Student: How does a nanobody grip a surface where acidic side chains lie among small polar and greasy ones? The target is a phage gp6-like head-tail connector family protein from Enterobacterales.

Target sequence: MSPTVEEVLLHCRIDDDAESTLISDYIEAAVDRAKNYLNRGLYEENIPEGDPDGLVIKGSIKLALLLAVGFWYENREAQQLPEGFFSLLSPYRFIPL

Starting nanobody: QVQLVESGGGSVQAGGSLRLSCAASGTISSIKVMGWFRQAPGKEREGVAALRTRLGFLYYADSVKGRFTVSLDNAKNTVYLQMNSLKPEDTALYYCAAAKYVISGPLNPEKYDYWGQGTQVTVSA

Folding the sequences together gives this model.
């Protein structure tokens, strides 16, 4: 399952929900960035028949998304992502023939 | 300030179909999740289906999987609930709801910020 605001607040040790709109935007951006890097679709539970190369968001993929959101939350002027984001995702990259 | 207006409710016999609509207006660009909920007499309100508006992720209660389909028409800002193979147990007041955030538990009514007034669905044996 993709990260939620509640999970990001816990992961980042954020004390209140005042910035839940910003965090929601970061979650959606993190999913977009991960899909772009992986060159694969990401899904909550089931991979549709039309996208057999899709992945379910869990494990290392979910952790990478949490790292991306946490990084942007703490570094709002920075445009880069931490190396851990790429290291967690790189084994799942689709390499076209 | 989001307003939600449901329509499409009615009476059908078991095995029939209905399509509910929820027209959204106002500051709808801020909405992250749209959901359908229902409440039968004497029961608590329960989640039926939900949709992440930007990412298109879909969520269904186990009791409706394979029978109901939620969808979004962005051009009309309208969420639909296609209800097939209806059962008497599906009889309820159906509500449309919207959430401003990427919420935990998209079928949890307590997480939603905006609500419609409801539309009645009655399924006869």
């Amino acid at each position: 399952m993709s990260p939620t605001v509640e999970e990001v607040l816990l992961h980042c040790r954020i004390d209140d929900d005042a910035e839940s709109t910003l965090i929601s935007d970061y979650i959606e951006a993190a999913v977009d960035r991960a899909k772009n890097y992986l060159n694969r679709g990401l899904y909550e539970e089931n991979i549709p028949e039309g996208d057999p190369d899709g992945l379910v968001i869990k494990g290392s993929i979910k952790l990478a998304l949490l790292l991306a959101v946490g990084f942007w939350y703490e570094n709002r002027e920075a445009q880069q992502l931490p190396e851990g984001f790429f290291s967690l995702l790189s084994p799942y990259r689709f390499i076209p023939l | 300030q989001v307003q939600l207006v449901e329509s499409g409710g009615g009476s059908v016999q078991a095995g029939g179909s209905l399509r509910l609509s929820c027209a959204a207006s106002g500051t709808i660009s801020s909405i992250k999740v749209m959901g359908w909920f229902r409440q039968a007499p004497g029961k608590e309100r329960e989640g039926v289906a939900a949709l992440r508006t930007r990412l298109g992720f879909l969520y269904y209660a186990d009791s409706v999987k394979g029978r109901f389909t939620v969808s979004l028409d962005n051009a009309k800002n309208t969420v639909y609930l296609q209800m097939n193979s209806l059962k008497p147990e599906d009889t309820a007041l159906y509500y449309c709801a919207a959430a401003k955030y990427v919420i935990s538990g998209p079928l949890n009514p307590e997480k939603y910020d905006y609500w419609g007034q409801g539309t009645q669905v009655t399924v006869s044996a």

Tutor: It has to balance charge pairing, hydrogen bonding and packing across the target's helices and loops. Every structure and outcome here is computed, and none is measured. Numbering is sequential along each chain, with no antibody scheme.

Student: Would a candidate with Y59H in CDR2 and S104L in CDR3 be preferred over the start?

Tutor: No, the start is predicted to bind far better. Y59 hydrogen-bonds to target E44, and S104 to target T4 and E6, which leucine's side chain cannot do. The candidate has no reliable pose, and either change could be responsible.

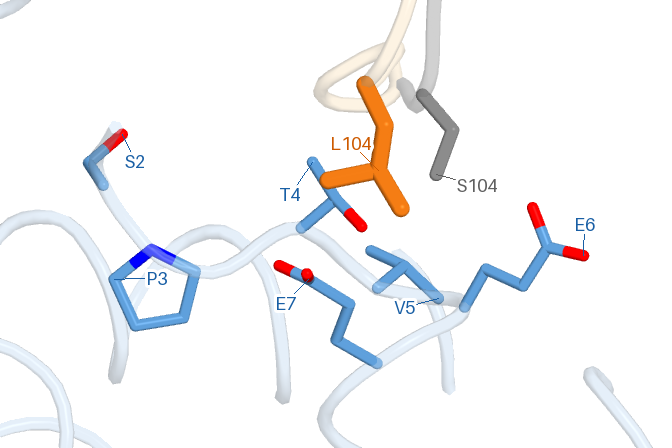
S104L overlaid on the earlier pose near target T4 and E6, with the old side chain gray, the new orange and target residues blue. The close-ups each come from a single predicted structure, whose polar contacts are dashed; the text counts only contacts that most of the models share.

Student: What happens to affinity with Y59F alone?

Tutor: Predicted affinity falls sharply. Phenylalanine keeps the ring but lacks the hydroxyl, so the bond to target E44 probably matters.

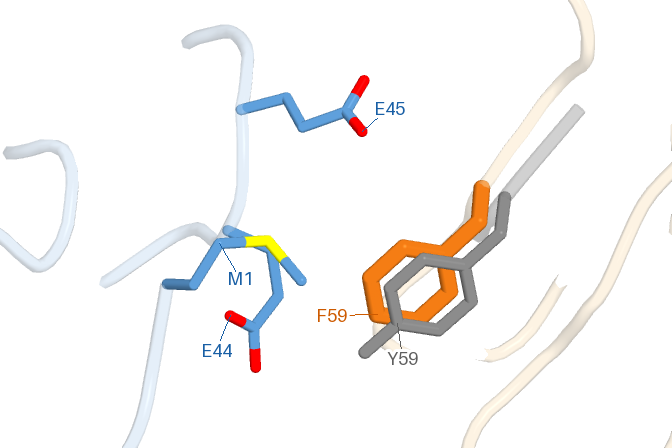
Y59F beside target M1, E44 and E45.

Student: Is S104G worse at binding than the running best?

Tutor: Yes, far worse in the prediction. Glycine removes the hydroxyl serving target T4 and E6, and may also loosen the loop.

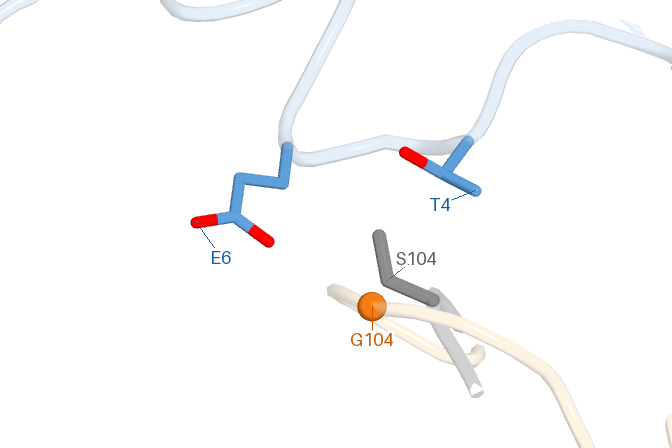
S104G beside target T4 and E6.

Student: Can I order F57L with Y101V without worrying about losing binding?

Tutor: No, a large drop is expected. In CDR2, F57 rests against target S2, E44 and I57; in CDR3, Y101 covers target S20 and T21. Smaller side chains may leave gaps, but the two effects can't be separated.

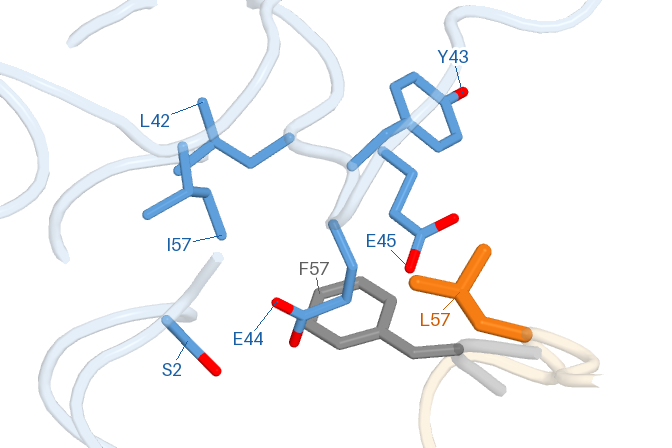
F57L near target S2, E44 and I57.

Student: Does V102I undermine what the running best does well?

Tutor: No, predicted binding improves, and this becomes the running best. This CDR3 residue keeps its backbone hydrogen bonds to target V5 and S24 and its packing against S24 and I27. Isoleucine also reaches E28, so its extra carbon probably fills spare room.

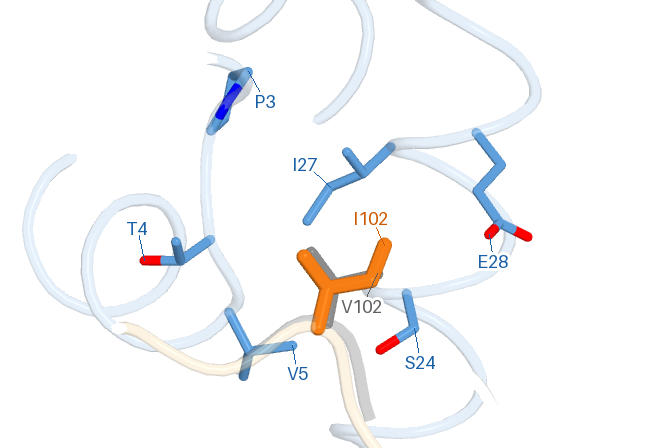
V102I among target V5, S24, I27 and E28.

Student: In which direction does the neighboring I103L push binding?

Tutor: Downward, in the prediction. Both side chains only graze target T4, so the contacts don't explain it.

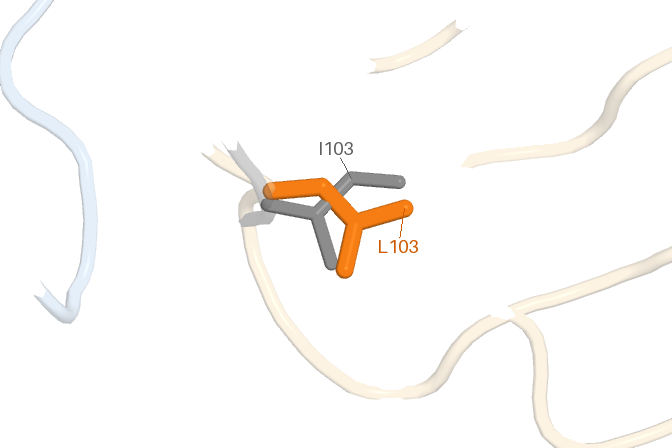
I103L, with no target residue near enough to draw.

Student: Would L55S in CDR2 be preferred over the running best?

Tutor: Yes, it is predicted to bind better and is carried forward. Leucine lies against target E28 and V31, whereas serine hydrogen-bonds to E28 through both side chain and backbone. Binder F57 now reaches V31, and R52 pairs with E28 while K32 loses that salt bridge. A small polar residue seems to suit this acidic neighbor.

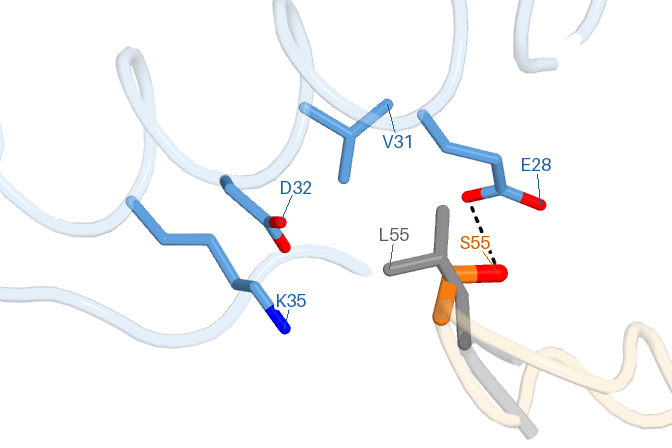
L55S beside target E28 and V31.

Student: What happens to affinity with R54K, also in CDR2?

Tutor: Predicted affinity holds about steady, so R54 stays. Lysine still leans on target E28 but loses the salt bridge to D32, suggesting that bridge contributes little.

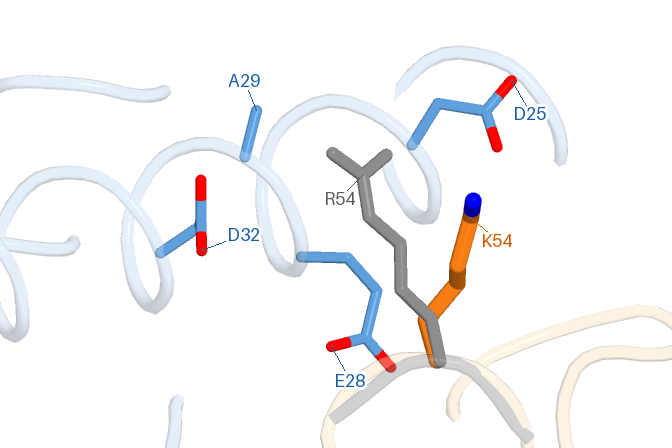
R54K near target E28 and D32.

Student: Is K32F with Y101I worse than the running best?

Tutor: No, it is predicted to be better, and both changes are kept. In CDR1, F32 trades lysine's salt bridge with target D25 for packing across S24, D25 and E28. I101 keeps target S20 and exchanges T21 for the greasy V5. Binder F57 gains target Y43, while R54 loses its bridge to D32. Better packing may outweigh the lost charge pairs, though neither change can take the credit alone.

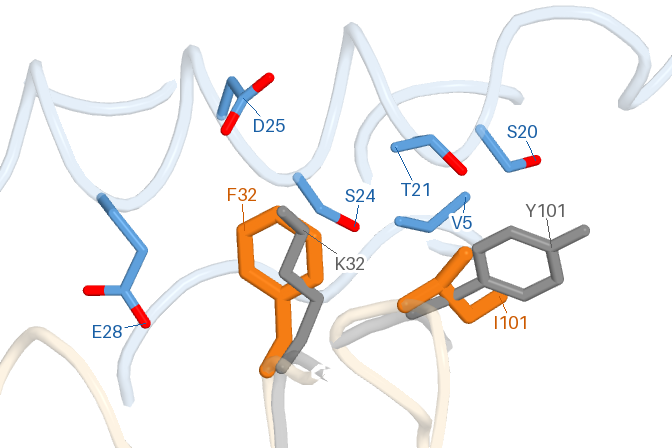
K32F and Y101I near target V5, S20, S24, D25 and E28.

Student: Can I order the reversion I102V without losing binding?

Tutor: No, binding is expected to drop steeply, with no dependable pose. I102 now nestles against target T4, S24, I27 and E28. Valine served in the starting design, so the later changes may have made the extra carbon more important.

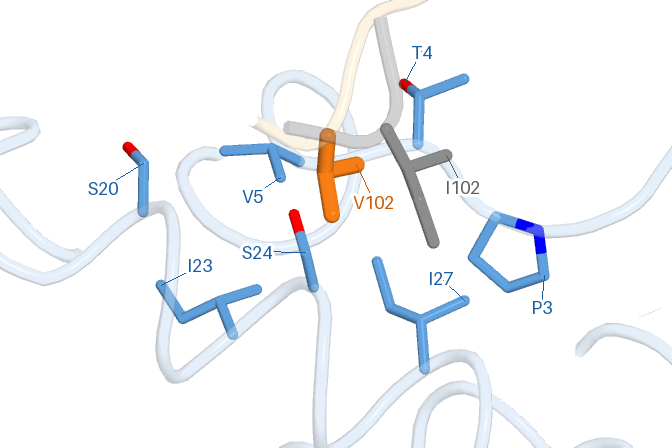
I102V overlaid on the earlier pose near target T4, S24 and I27.

Student: Does S55A with Y59H undermine the running best?

Tutor: No, it keeps pace in the prediction, though it isn't adopted. Alanine gives up the hydrogen bonds to target E28 and only brushes E28, V31 and K35, so smallness may count for much of serine's benefit. Histidine still touches target M1 and hydrogen-bonds to E44, which phenylalanine's ring cannot do. Binder R52 gains packing on E28, while F57 loses target L42 and framework K65 loses its bridge to target E45.

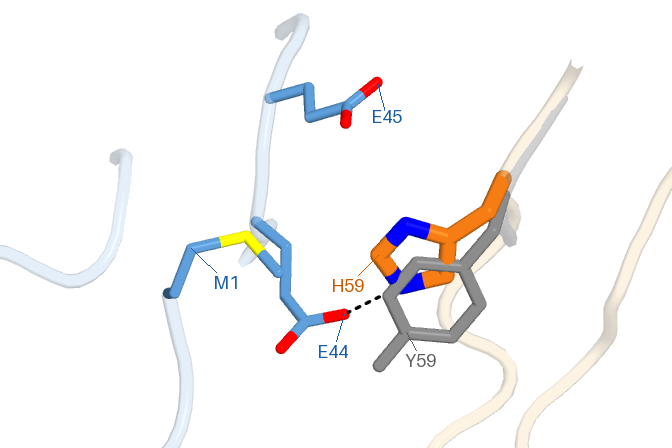
Y59H beside target M1, E44 and E45.

Student: In which direction do S55R and I103K push binding?

Tutor: Far downward, as modelled. Arginine replaces the compact serine bonded to target E28 and may be too bulky, despite its complementary charge. Lysine adds charge at a position that hardly meets target T4. With no trustworthy pose, the cause stays uncertain.

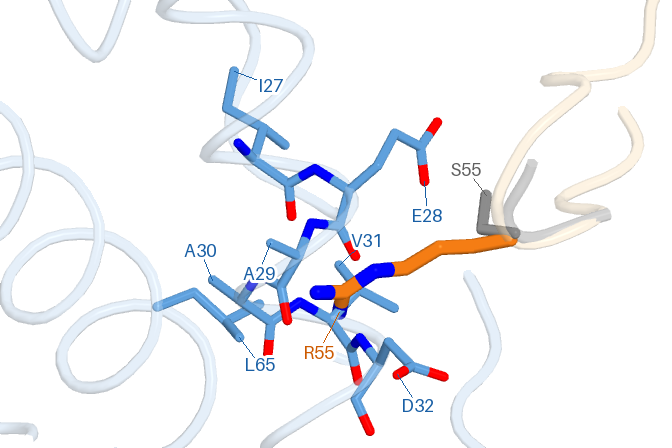
S55R overlaid on the earlier pose near target E28, V31 and D32.

Student: Would S104G be preferred in the present background?

Tutor: No, the running best is predicted to bind far better. Serine still bonds to target T4 and E6, and the changes elsewhere apparently cannot cover for its loss.

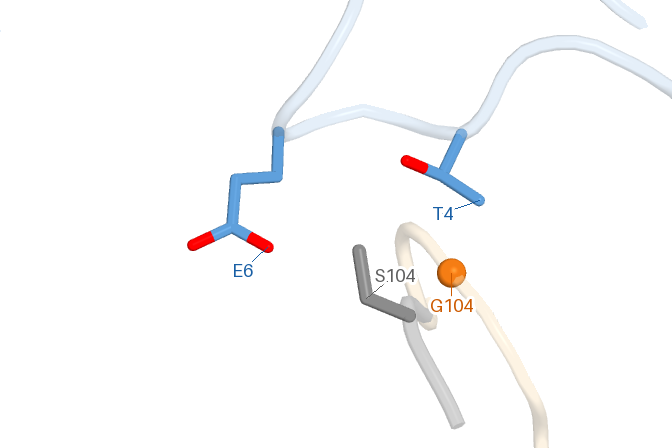
S104G overlaid on the earlier pose beside target T4 and E6.

Student: What happens to affinity with I103Q?

Tutor: Computed affinity is about level, so I103 stays. Glutamine likewise just skims target T4. Binder I101 loses target V5 and S104 loses its bond to T4, at no evident cost.

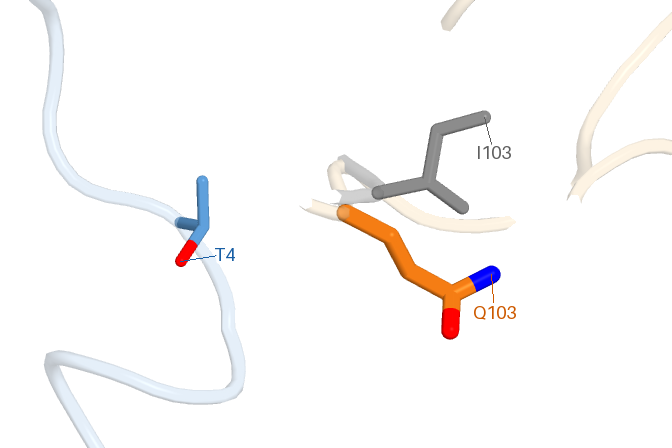
I103Q near target T4.

Student: Is F57V with Y59H worse than the running best?

Tutor: Yes, far worse by prediction. F57 now spans target S2, V31, L42, Y43, E44 and I57, too broad a patch for valine. Histidine kept the E44 bond alongside S55A, so suspicion falls mainly on F57V.

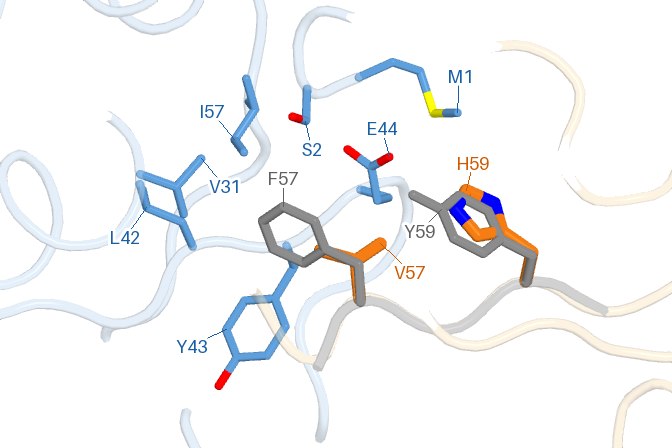
F57V and Y59H overlaid on the earlier pose near target V31, Y43, E44 and I57.

Student: Can I order R52K with F57W without worry?

Tutor: No, a large loss is expected. In CDR2, R52 both hydrogen-bonds to target S2 and pairs with E28, which lysine may struggle to do at once. Tryptophan may crowd the space F57 fills. No convincing pose emerges to tell these apart.

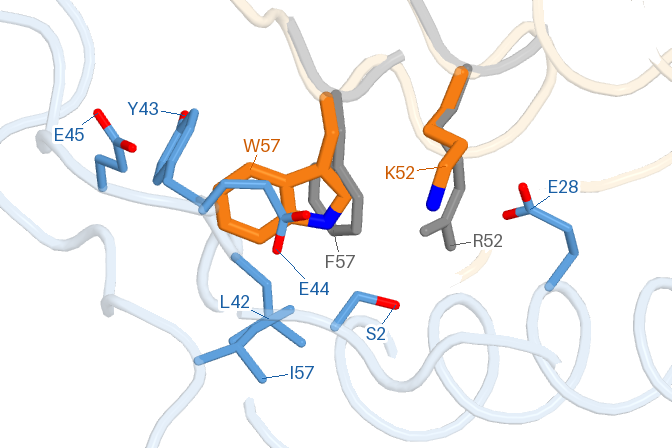
F57W and R52K overlaid on the earlier pose near target S2, E28, Y43 and I57.

Student: Which design comes out best overall?

Tutor: The one carrying K32F, L55S, Y101I and V102I. It has a confidently modelled interface and is predicted to bind far better than the start.

Final nanobody: QVQLVESGGGSVQAGGSLRLSCAASGTISSIFVMGWFRQAPGKEREGVAALRTRSGFLYYADSVKGRFTVSLDNAKNTVYLQMNSLKPEDTALYYCAAAKIIISGPLNPEKYDYWGQGTQVTVSA

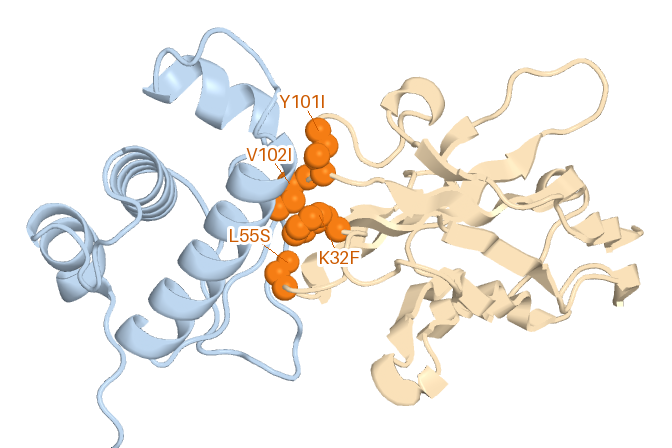
The final complex, with the target pale blue, the binder pale orange and the changed side chains as orange spheres.

Student: So what does this target want from a binder?

Tutor: The predictions favor close packing supported by well-placed hydrogen bonds. On the binder, they favor isoleucine at 102 against target S24, I27 and E28, phenylalanine at 57 in the patch around target V31 and Y43, and F32 with I101 as a pair. They also favor serine at 104 for target T4 and E6, a hydrogen-bonding ring at 59 for E44, and a small residue at 55 beside E28, with R52 retained as that glutamate's partner.

They argue against removing the polar group at 59 or 104, shrinking 102, or putting leucine at 103. Resizing 57 and putting arginine at 55 also look risky, though both appear only in combined changes. Acidic as the site is, the salt bridges to target D25 and D32 appear dispensable.